# Reading a minibinder's interface, swap by swap

The starting design is a 92-residue minibinder that lays its first two helices against its target, a three-helix bundle dimerization domain-containing protein from Microbacteriaceae.

Target sequence: MTTHIDNEEIIRQVVQALEAKHPDVDRDELEAVVRDEFQTLAERPVRDYLLILTERGAKKRLKKLSAPAS

Starting design: SESEEIERVMERIDGILKDAEDVSGEILARGPPDLRRRARAVMAKSLALGKLFVKAADDADTEAGRRAIRAIHEKLSGLLEEFRAILAEVLQ

Predicted starting complex, target first:
């Protein structure tokens, strides 16, 4: 059984890690991207991978939003 | 180009991590205690490499970062092979 505190802690850690690397993205928008990615992964069989996969997936989405300054 | 090549390697790592999750989940659901214990040891290694990968990916535009990413890919590929060998024993 997955606890809600664990889910929020994963999201918080991912947001914190990405915030420093994406200062041009609003905090609320960043959190929404992380929550969306977490939701796509939450039904997978092993929670131990959620932190890594969520951070990796959110980072990929943010690269599209943070396209090079051109 | 090097940028396109390293992005393909990173995509392969993403896939390996998802495959590792799927295989480990099956071992943990169906395996006897000794095989579940072995799978958890492999999981710990794969999770540590996954954390290193996330950090190395930030430096994918540098030679040092790309070298780290390629080394991680090789190591994770080996761990996925270990997972699959354990699953094969579960399914015997």
């Amino acid at each position: 059984m997955t606890t809600h505190i664990d889910n929020e802690e994963i999201i918080r850690q991912v947001v914190q890690a990405l915030e420093a690397k994406h200062p041009d993205v609003d905090r609320d928008e960043l959190e929404a991207v992380v929550r969306d990615e977490f939701q796509t992964l939450a039904e997978r069989p092993v929670r131990d991978y959620l932190l890594i996969l969520t951070e990796r997936g959110a980072k990929k989405r943010l690269k599209k939003l943070s396209a090079p300054a051109s | 180009s090097e940028s396109e090549e390293i992005e393909r390697v990173m995509e392969r790592i993403d896939g390996i991590l998802k495959d590792a999750e799927d295989v480990s989940g099956e071992i943990l659901a169906r395996g006897p205690p000794d095989l579940r214990r072995r799978a958890r040891a492999v999981m710990a290694k794969s999770l540590a490499l996954g954390k290193l990968f996330v950090k190395a990916a930030d430096d994918a535009d540098t030679e040092a970062g790309r070298r780290a990413i390629r080394a991680i890919h090789e190591k994770l590929s080996g761990l996925l092979e270990e997972f699959r060998a354990i699953l094969a024993e579960v399914l015997q």

On binder helix 1, Glu11 and Asp14 pair with target Lys60, and Asp14 also with Arg56. Binder Lys18, Glu21 and Asp22 meet the target loop running from Arg44 to Val46. Helix 2 covers target Asp48, Tyr49 and Ile52, and its Asp58 pairs with target Lys21 and Lys59.

All structures and outcomes here are computed, with no binder made or measured in a laboratory. Each variant alters the working design, meaning the best one so far.

## 1. L47F

What does an aromatic ring do on helix 2, with L47F?

Result: The swap is expected to reduce affinity. Binder Leu47 rests against target Asp48, Tyr49 and Ile52. Phenylalanine loses Tyr49, and binder Met43 parts from target Asp48, suggesting that the ring fits this spot poorly.

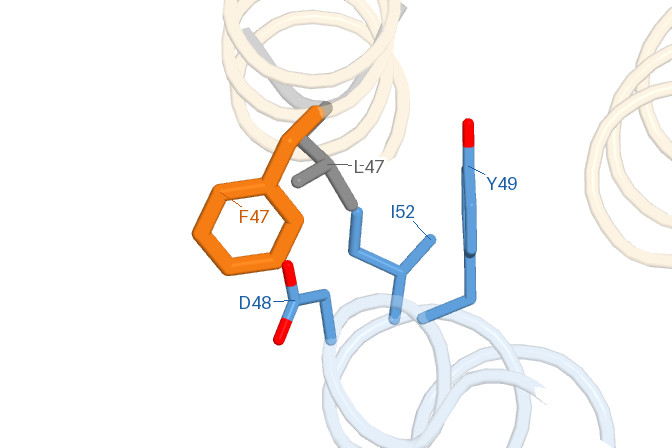
L47F beside target Asp48, Tyr49 and Ile52, with the old side chain gray, the new one orange and target residues blue. Throughout, dashed lines are the polar contacts of just the one model drawn; only those that persist from model to model count as bonds in the text.

## 2. E21H and S46N

How does the binder fare with E21H on helix 1 and S46N on helix 2?

Result: A large reduction in affinity is expected. Binder Glu21 normally forms a salt bridge with target Arg44 and a hydrogen bond to the Val46 backbone, while binder Ser46 bonds to target Tyr49. The variant cannot be placed reliably, so its contacts are unknown and neither swap can be singled out.

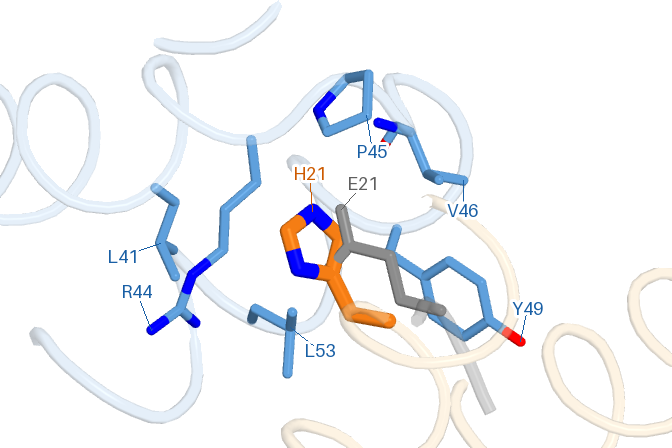
E21H with target Arg44, Pro45, Val46 and Tyr49.

## 3. E21D and M43Y

What if E21D shortens that acid while M43Y puts a ring on helix 2?

Result: The pair is expected to reduce affinity sharply. Binder Asp21 keeps the salt bridge and backbone bond. Where Met43 touches target Asp48, tyrosine adds a hydrogen bond to it and reaches target Val46 and Tyr49. These contacts do not explain the loss.

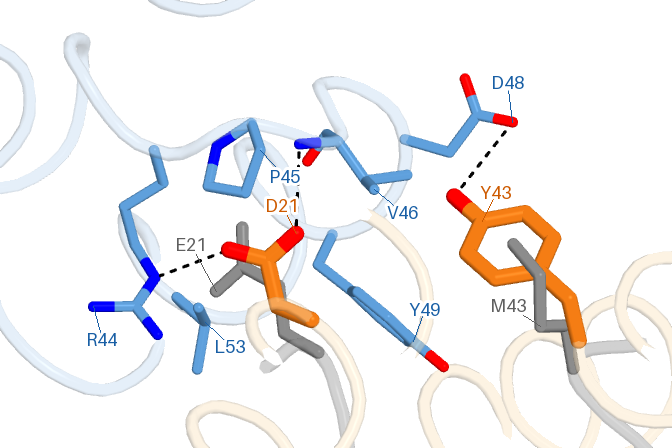
E21D and M43Y with target Arg44, Val46, Asp48 and Tyr49.

## 4. E11Q and S24Y

What follows from two swaps on helix 1, E11Q and S24Y?

Result: Affinity is expected to fall. Neutral Gln11 gives up the binder's salt bridge to target Lys60. Binder Ser24 only grazes target Val46 and Tyr49, whereas tyrosine presses on Val46. The lost charge, the added bulk or both could be responsible.

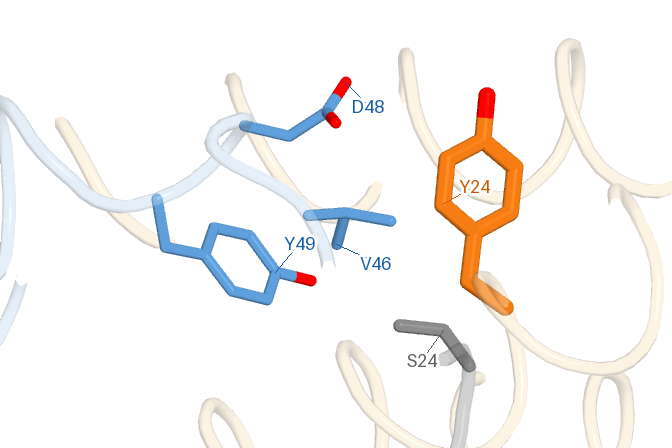
S24Y near target Val46, Asp48 and Tyr49.

## 5. E21D

And what does E21D do alone?

Result: It is expected to leave affinity about unchanged, and is not kept. The shorter acid still reaches target Arg44 and the Val46 backbone, though binder Glu11 loses target Lys60. This points to M43Y, alone or in combination, as the trouble in variant 3.

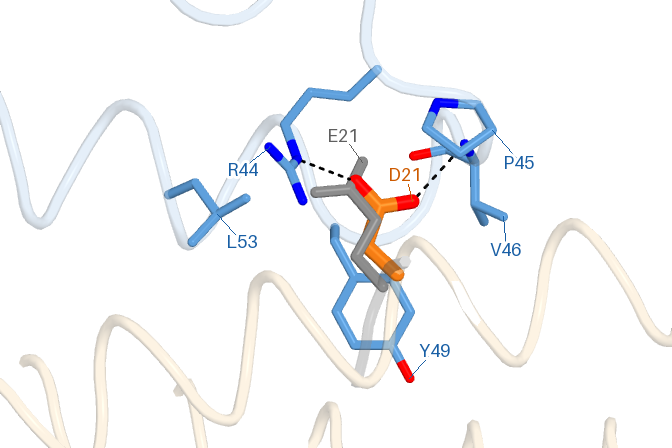
E21D against target Arg44, Pro45, Val46 and Tyr49.

## 6. M10D and L17Y

How does helix 1 take a new acid and a new ring, M10D and L17Y?

Result: Together they are expected to reduce affinity. Both original residues merely brush the target. Now Asp10 pairs with target Arg56, and Tyr17 lies against target Tyr49 and Ile52. However, binder Asp14 stops packing against Arg56, and binder Glu21 loses target Pro45 and its bond to Val46. The new contacts may come at the expense of better ones.

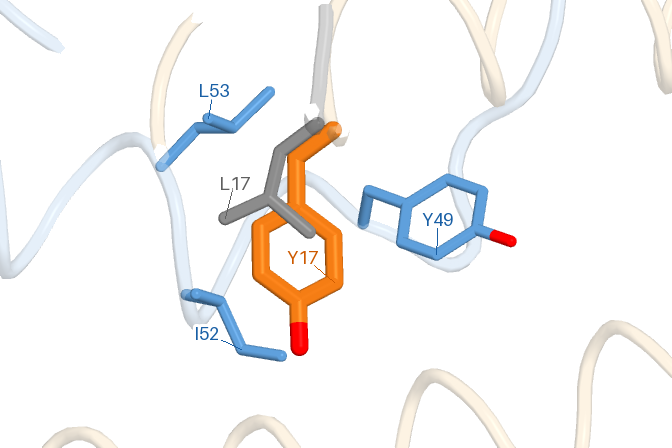
L17Y among target Tyr49, Ile52 and Leu53.

## 7. K18F

What happens when K18F trades a charge on helix 1 for a hydrophobic ring?

Result: This swap is expected to enhance affinity, and it enters the working design. Like lysine, binder Phe18 touches target Arg44 and Leu53 and makes a backbone hydrogen bond to Arg44, but it also reaches target Leu41. The ring probably suits the two leucines, and removing a positive charge beside Arg44 may help. The gain comes even though binder Glu21 loses its contact with target Pro45 and its bond to Val46.

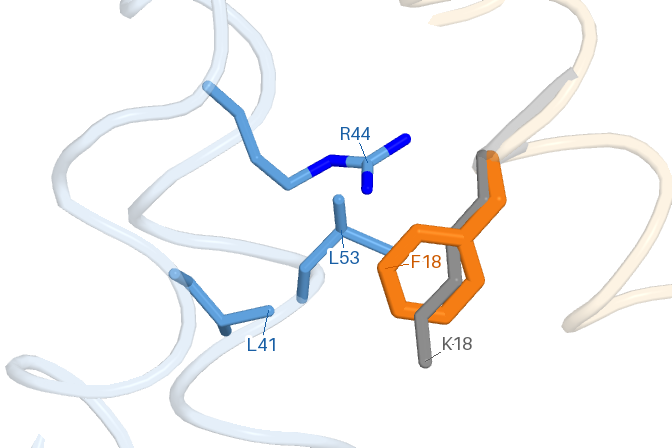
K18F with target Leu41, Arg44 and Leu53.

## 8. L17K and R40E

With Phe18 in the binder, what comes of L17K on helix 1 and R40E on helix 2?

Result: Expected affinity drops steeply. Binder Lys17 keeps leucine's contact with target Leu53 but brings a positive charge close to target Arg56. Binder Arg40 has no lasting partner, and Glu40 only skims target Met1. Repulsion at position 17 is a plausible cause, though the swaps are not separated.

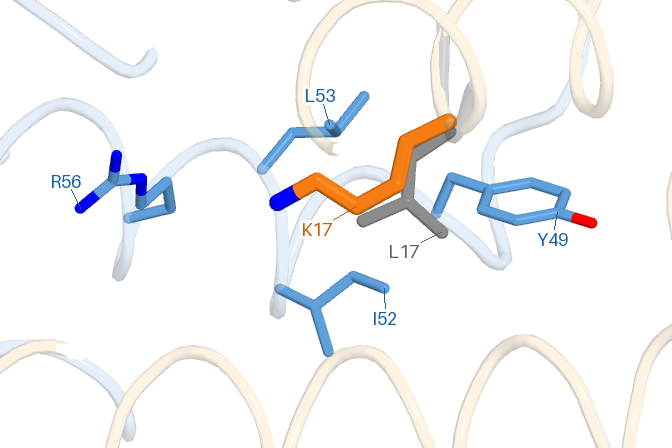
L17K near target Ile52, Leu53 and Arg56.

## 9. D14E and S24H

What about enlarging two helix 1 side chains, with D14E and S24H?

Result: The combination is expected to reduce affinity greatly. Binder Glu14 retains the salt bridges to target Arg56 and Lys60, and His24 gains a hydrogen bond to target Asp48. Elsewhere, the working design's bridge from Glu7 to target Lys63 disappears. The larger residues may shift the helix.

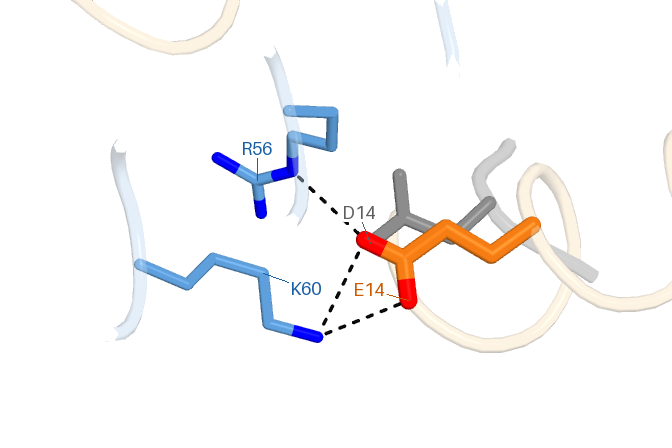
D14E beside target Arg56 and Lys60.

## 10. D14W

How does a large aromatic compare with the acid, in D14W?

Result: Reduced affinity is expected. Binder Trp14 lies against target Ile52, Leu53 and Arg56 but forfeits both salt bridges. Binder Glu7, Leu17 and Phe18 also lose target Lys63, Leu53 and Leu41, respectively. Hydrophobic surface seems a poor substitute for charge pairing here.

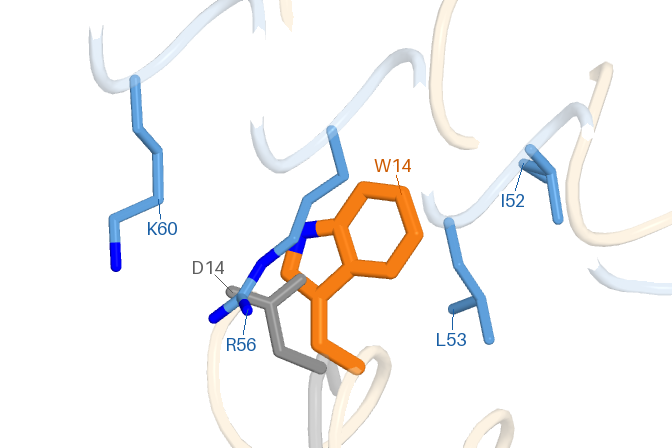
D14W with target Ile52, Leu53, Arg56 and Lys60.

## 11. D19E and E21D

What if two acids on helix 1 trade places, through D19E and E21D?

Result: The exchange is expected to enhance affinity, and both swaps join K18F in the working design. Binder position 19 has no stable target contact with either acid. Asp21 keeps the salt bridge to target Arg44 and regains the hydrogen bond to the Val46 backbone, so the shorter acid may now fit the loop better. Target Ile52 also gains binder Leu17 and loses binder Lys51. This variant alone cannot divide the credit.

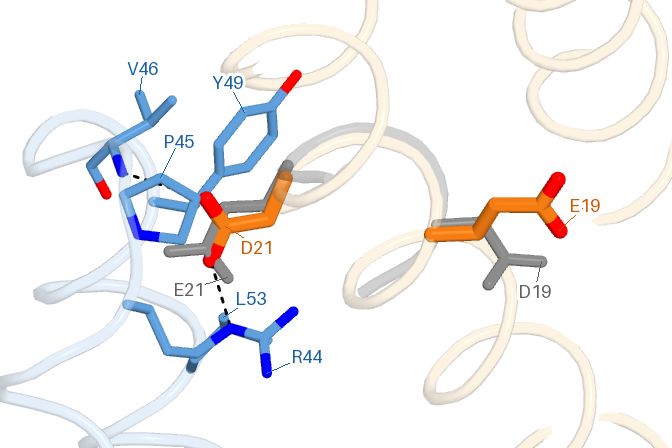
E21D and D19E, shown with target Arg44, Val46 and Tyr49.

## 12. L47I

Does moving a side-chain branch on helix 2 matter, as in L47I?

Result: Little change in affinity is expected, and leucine stays. Binder Ile47 keeps target Asp48 and Tyr49 and adds Ile52, which regains binder Lys51 but loses binder Leu17. Either aliphatic residue appears to serve.

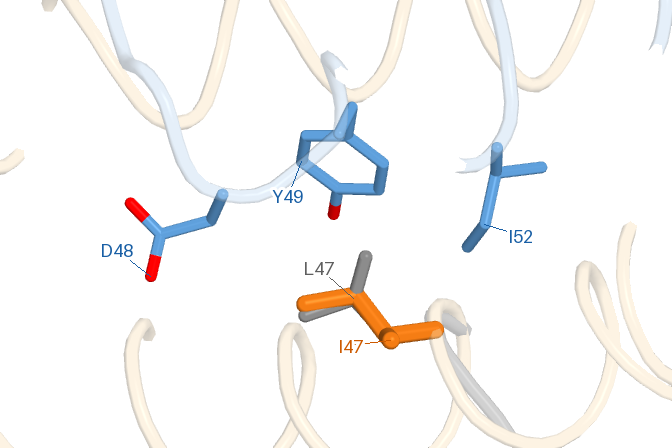
L47I against target Asp48, Tyr49 and Ile52.

## 13. V54I

What does one more carbon do further along helix 2, with V54I?

Result: Expected affinity holds about level, so valine remains. Binder Val54 touches target Glu55 and Lys59, with a backbone hydrogen bond to the latter. Isoleucine keeps Glu55 and exchanges Lys59 for target Ile52, apparently an even trade.

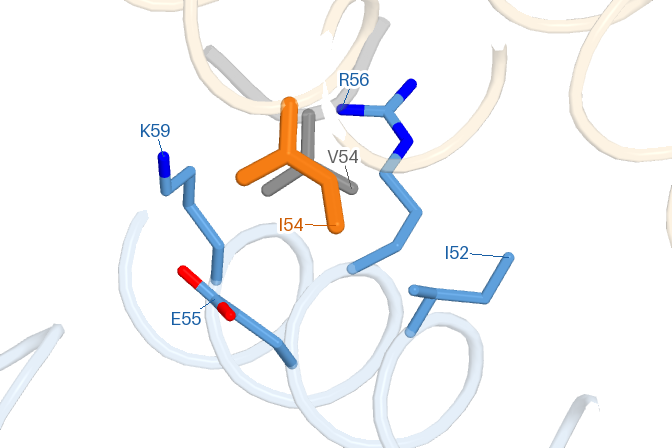
V54I with target Ile52, Glu55 and Lys59.

## 14. S24F

How does S24F, a ring facing the target loop, fare alone?

Result: It is expected to reduce affinity severely. Binder Phe24 leans on target Val46, which serine hardly reaches, and binder Asp21 loses its bond to that residue's backbone. Bulk probably crowds the loop, a reading consistent with the variants carrying tyrosine and histidine here.

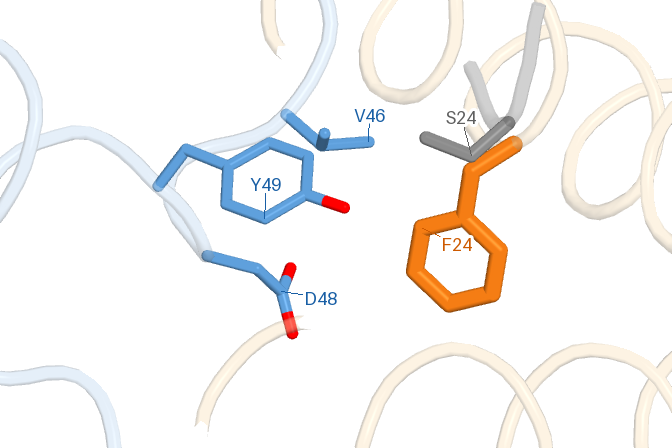
S24F near target Val46, Asp48 and Tyr49.

## 15. D21N and F53E

What happens when D21N removes a charge from helix 1 and F53E adds one to helix 2?

Result: These swaps are expected to reduce affinity. Binder Asn21 keeps the backbone bond to target Val46 but loses the Arg44 salt bridge. Binder Glu53 replaces phenylalanine's packing against target Arg56 with a salt bridge. That new pair seemingly fails to repay what is lost, though either swap could be at fault.

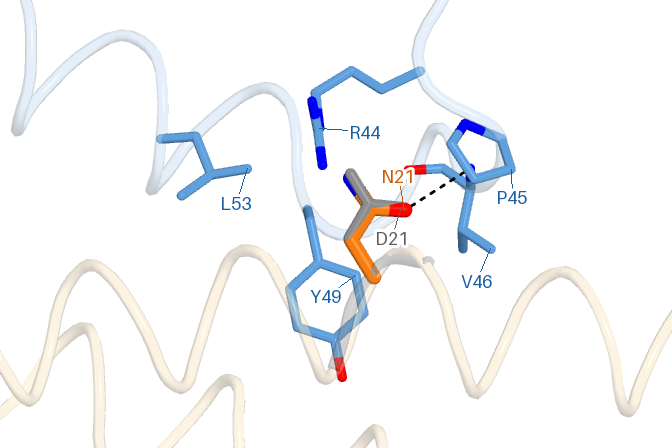
D21N beside target Arg44, Pro45, Val46 and Tyr49.

## 16. D21E

What does D21E, restoring the original glutamate, do now?

Result: The reversal is expected to reduce affinity. Binder Glu21 keeps both polar links and adds packing against target Pro45 and Val46, while binder Leu17 loses target Ile52. The contacts offer no clear explanation. Still, aspartate is favored here after tying in variant 5, so its advantage seems to depend on the binder residues around it.

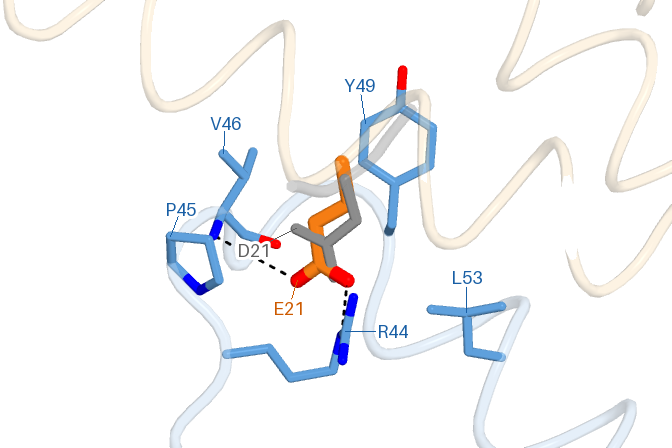
D21E with target Arg44, Pro45, Val46 and Tyr49.

## 17. M43Q

How does a polar residue of similar length do on helix 2, with M43Q?

Result: A steep loss of affinity is expected. Binder Gln43 keeps target Asp48 and adds Tyr49, but binder Leu17 and Val54 stop packing against target Ile52 and Lys59, respectively. Taken with M43Y, this suggests that the site prefers a flexible, nonpolar side chain.

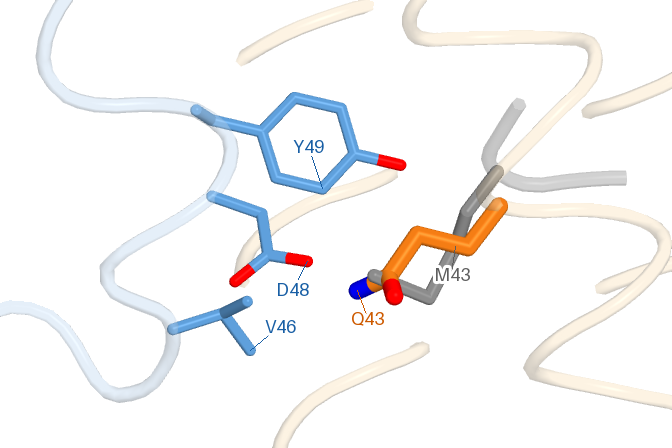
M43Q near target Val46, Asp48 and Tyr49.

## 18. D14R and L47I

What if a charge reversal on helix 1, D14R, accompanies L47I?

Result: This pairing is expected to reduce affinity sharply. Binder Arg14 loses the bridges to target Arg56 and Lys60 and only grazes Leu53, while binder Ile47 again adds target Ile52. Since L47I alone changes little, the likely cause is the positive charge facing a positive patch.

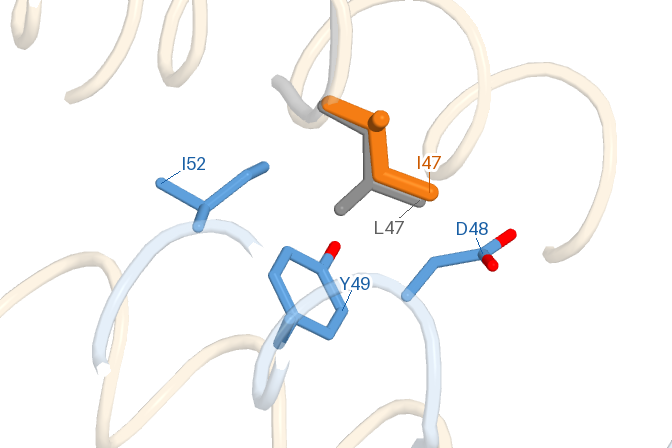
L47I beside target Asp48, Tyr49 and Ile52.

## The final design

The best design overall carries K18F, D19E and E21D. Together they are expected to enhance affinity over the start, and the interface is predicted with confidence.

Final sequence: SESEEIERVMERIDGILFEADDVSGEILARGPPDLRRRARAVMAKSLALGKLFVKAADDADTEAGRRAIRAIHEKLSGLLEEFRAILAEVLQ

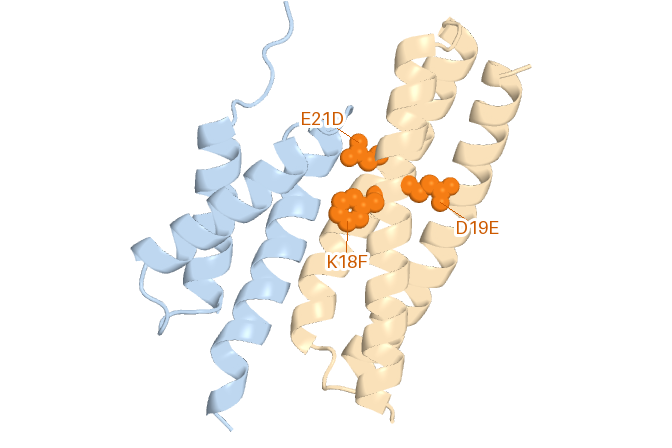
The whole final complex, with the target pale blue, the binder pale orange and the side chains changed by K18F, D19E and E21D as orange spheres.

## What this target wants

The predictions favor binder acids facing the target's positive charges: Glu7 at Lys63, Asp14 at Arg56 and Lys60, Asp21 and Asp22 at Arg44, and Asp58 at Lys21 and Lys59. Of these binder positions, only 14 and 21 are probed by swaps. At 21, the final design does better with the short acid, which also bonds to the target's Val46 backbone.

Between the charges, they favor nonpolar binder residues: phenylalanine at 18 against target Leu41 and Leu53, methionine at 43, leucine or isoleucine at 47, and valine or isoleucine at 54. Binder Leu17 and Phe53 add packing and Ser46 a hydrogen bond, though none is changed alone.

They disfavor a ring at binder position 24 or 47, tryptophan or arginine at 14, glutamine and probably tyrosine at 43, and possibly a positive charge at 17. Many variants gain a contact yet lose predicted affinity, so a new side chain is best judged by what happens across the whole interface.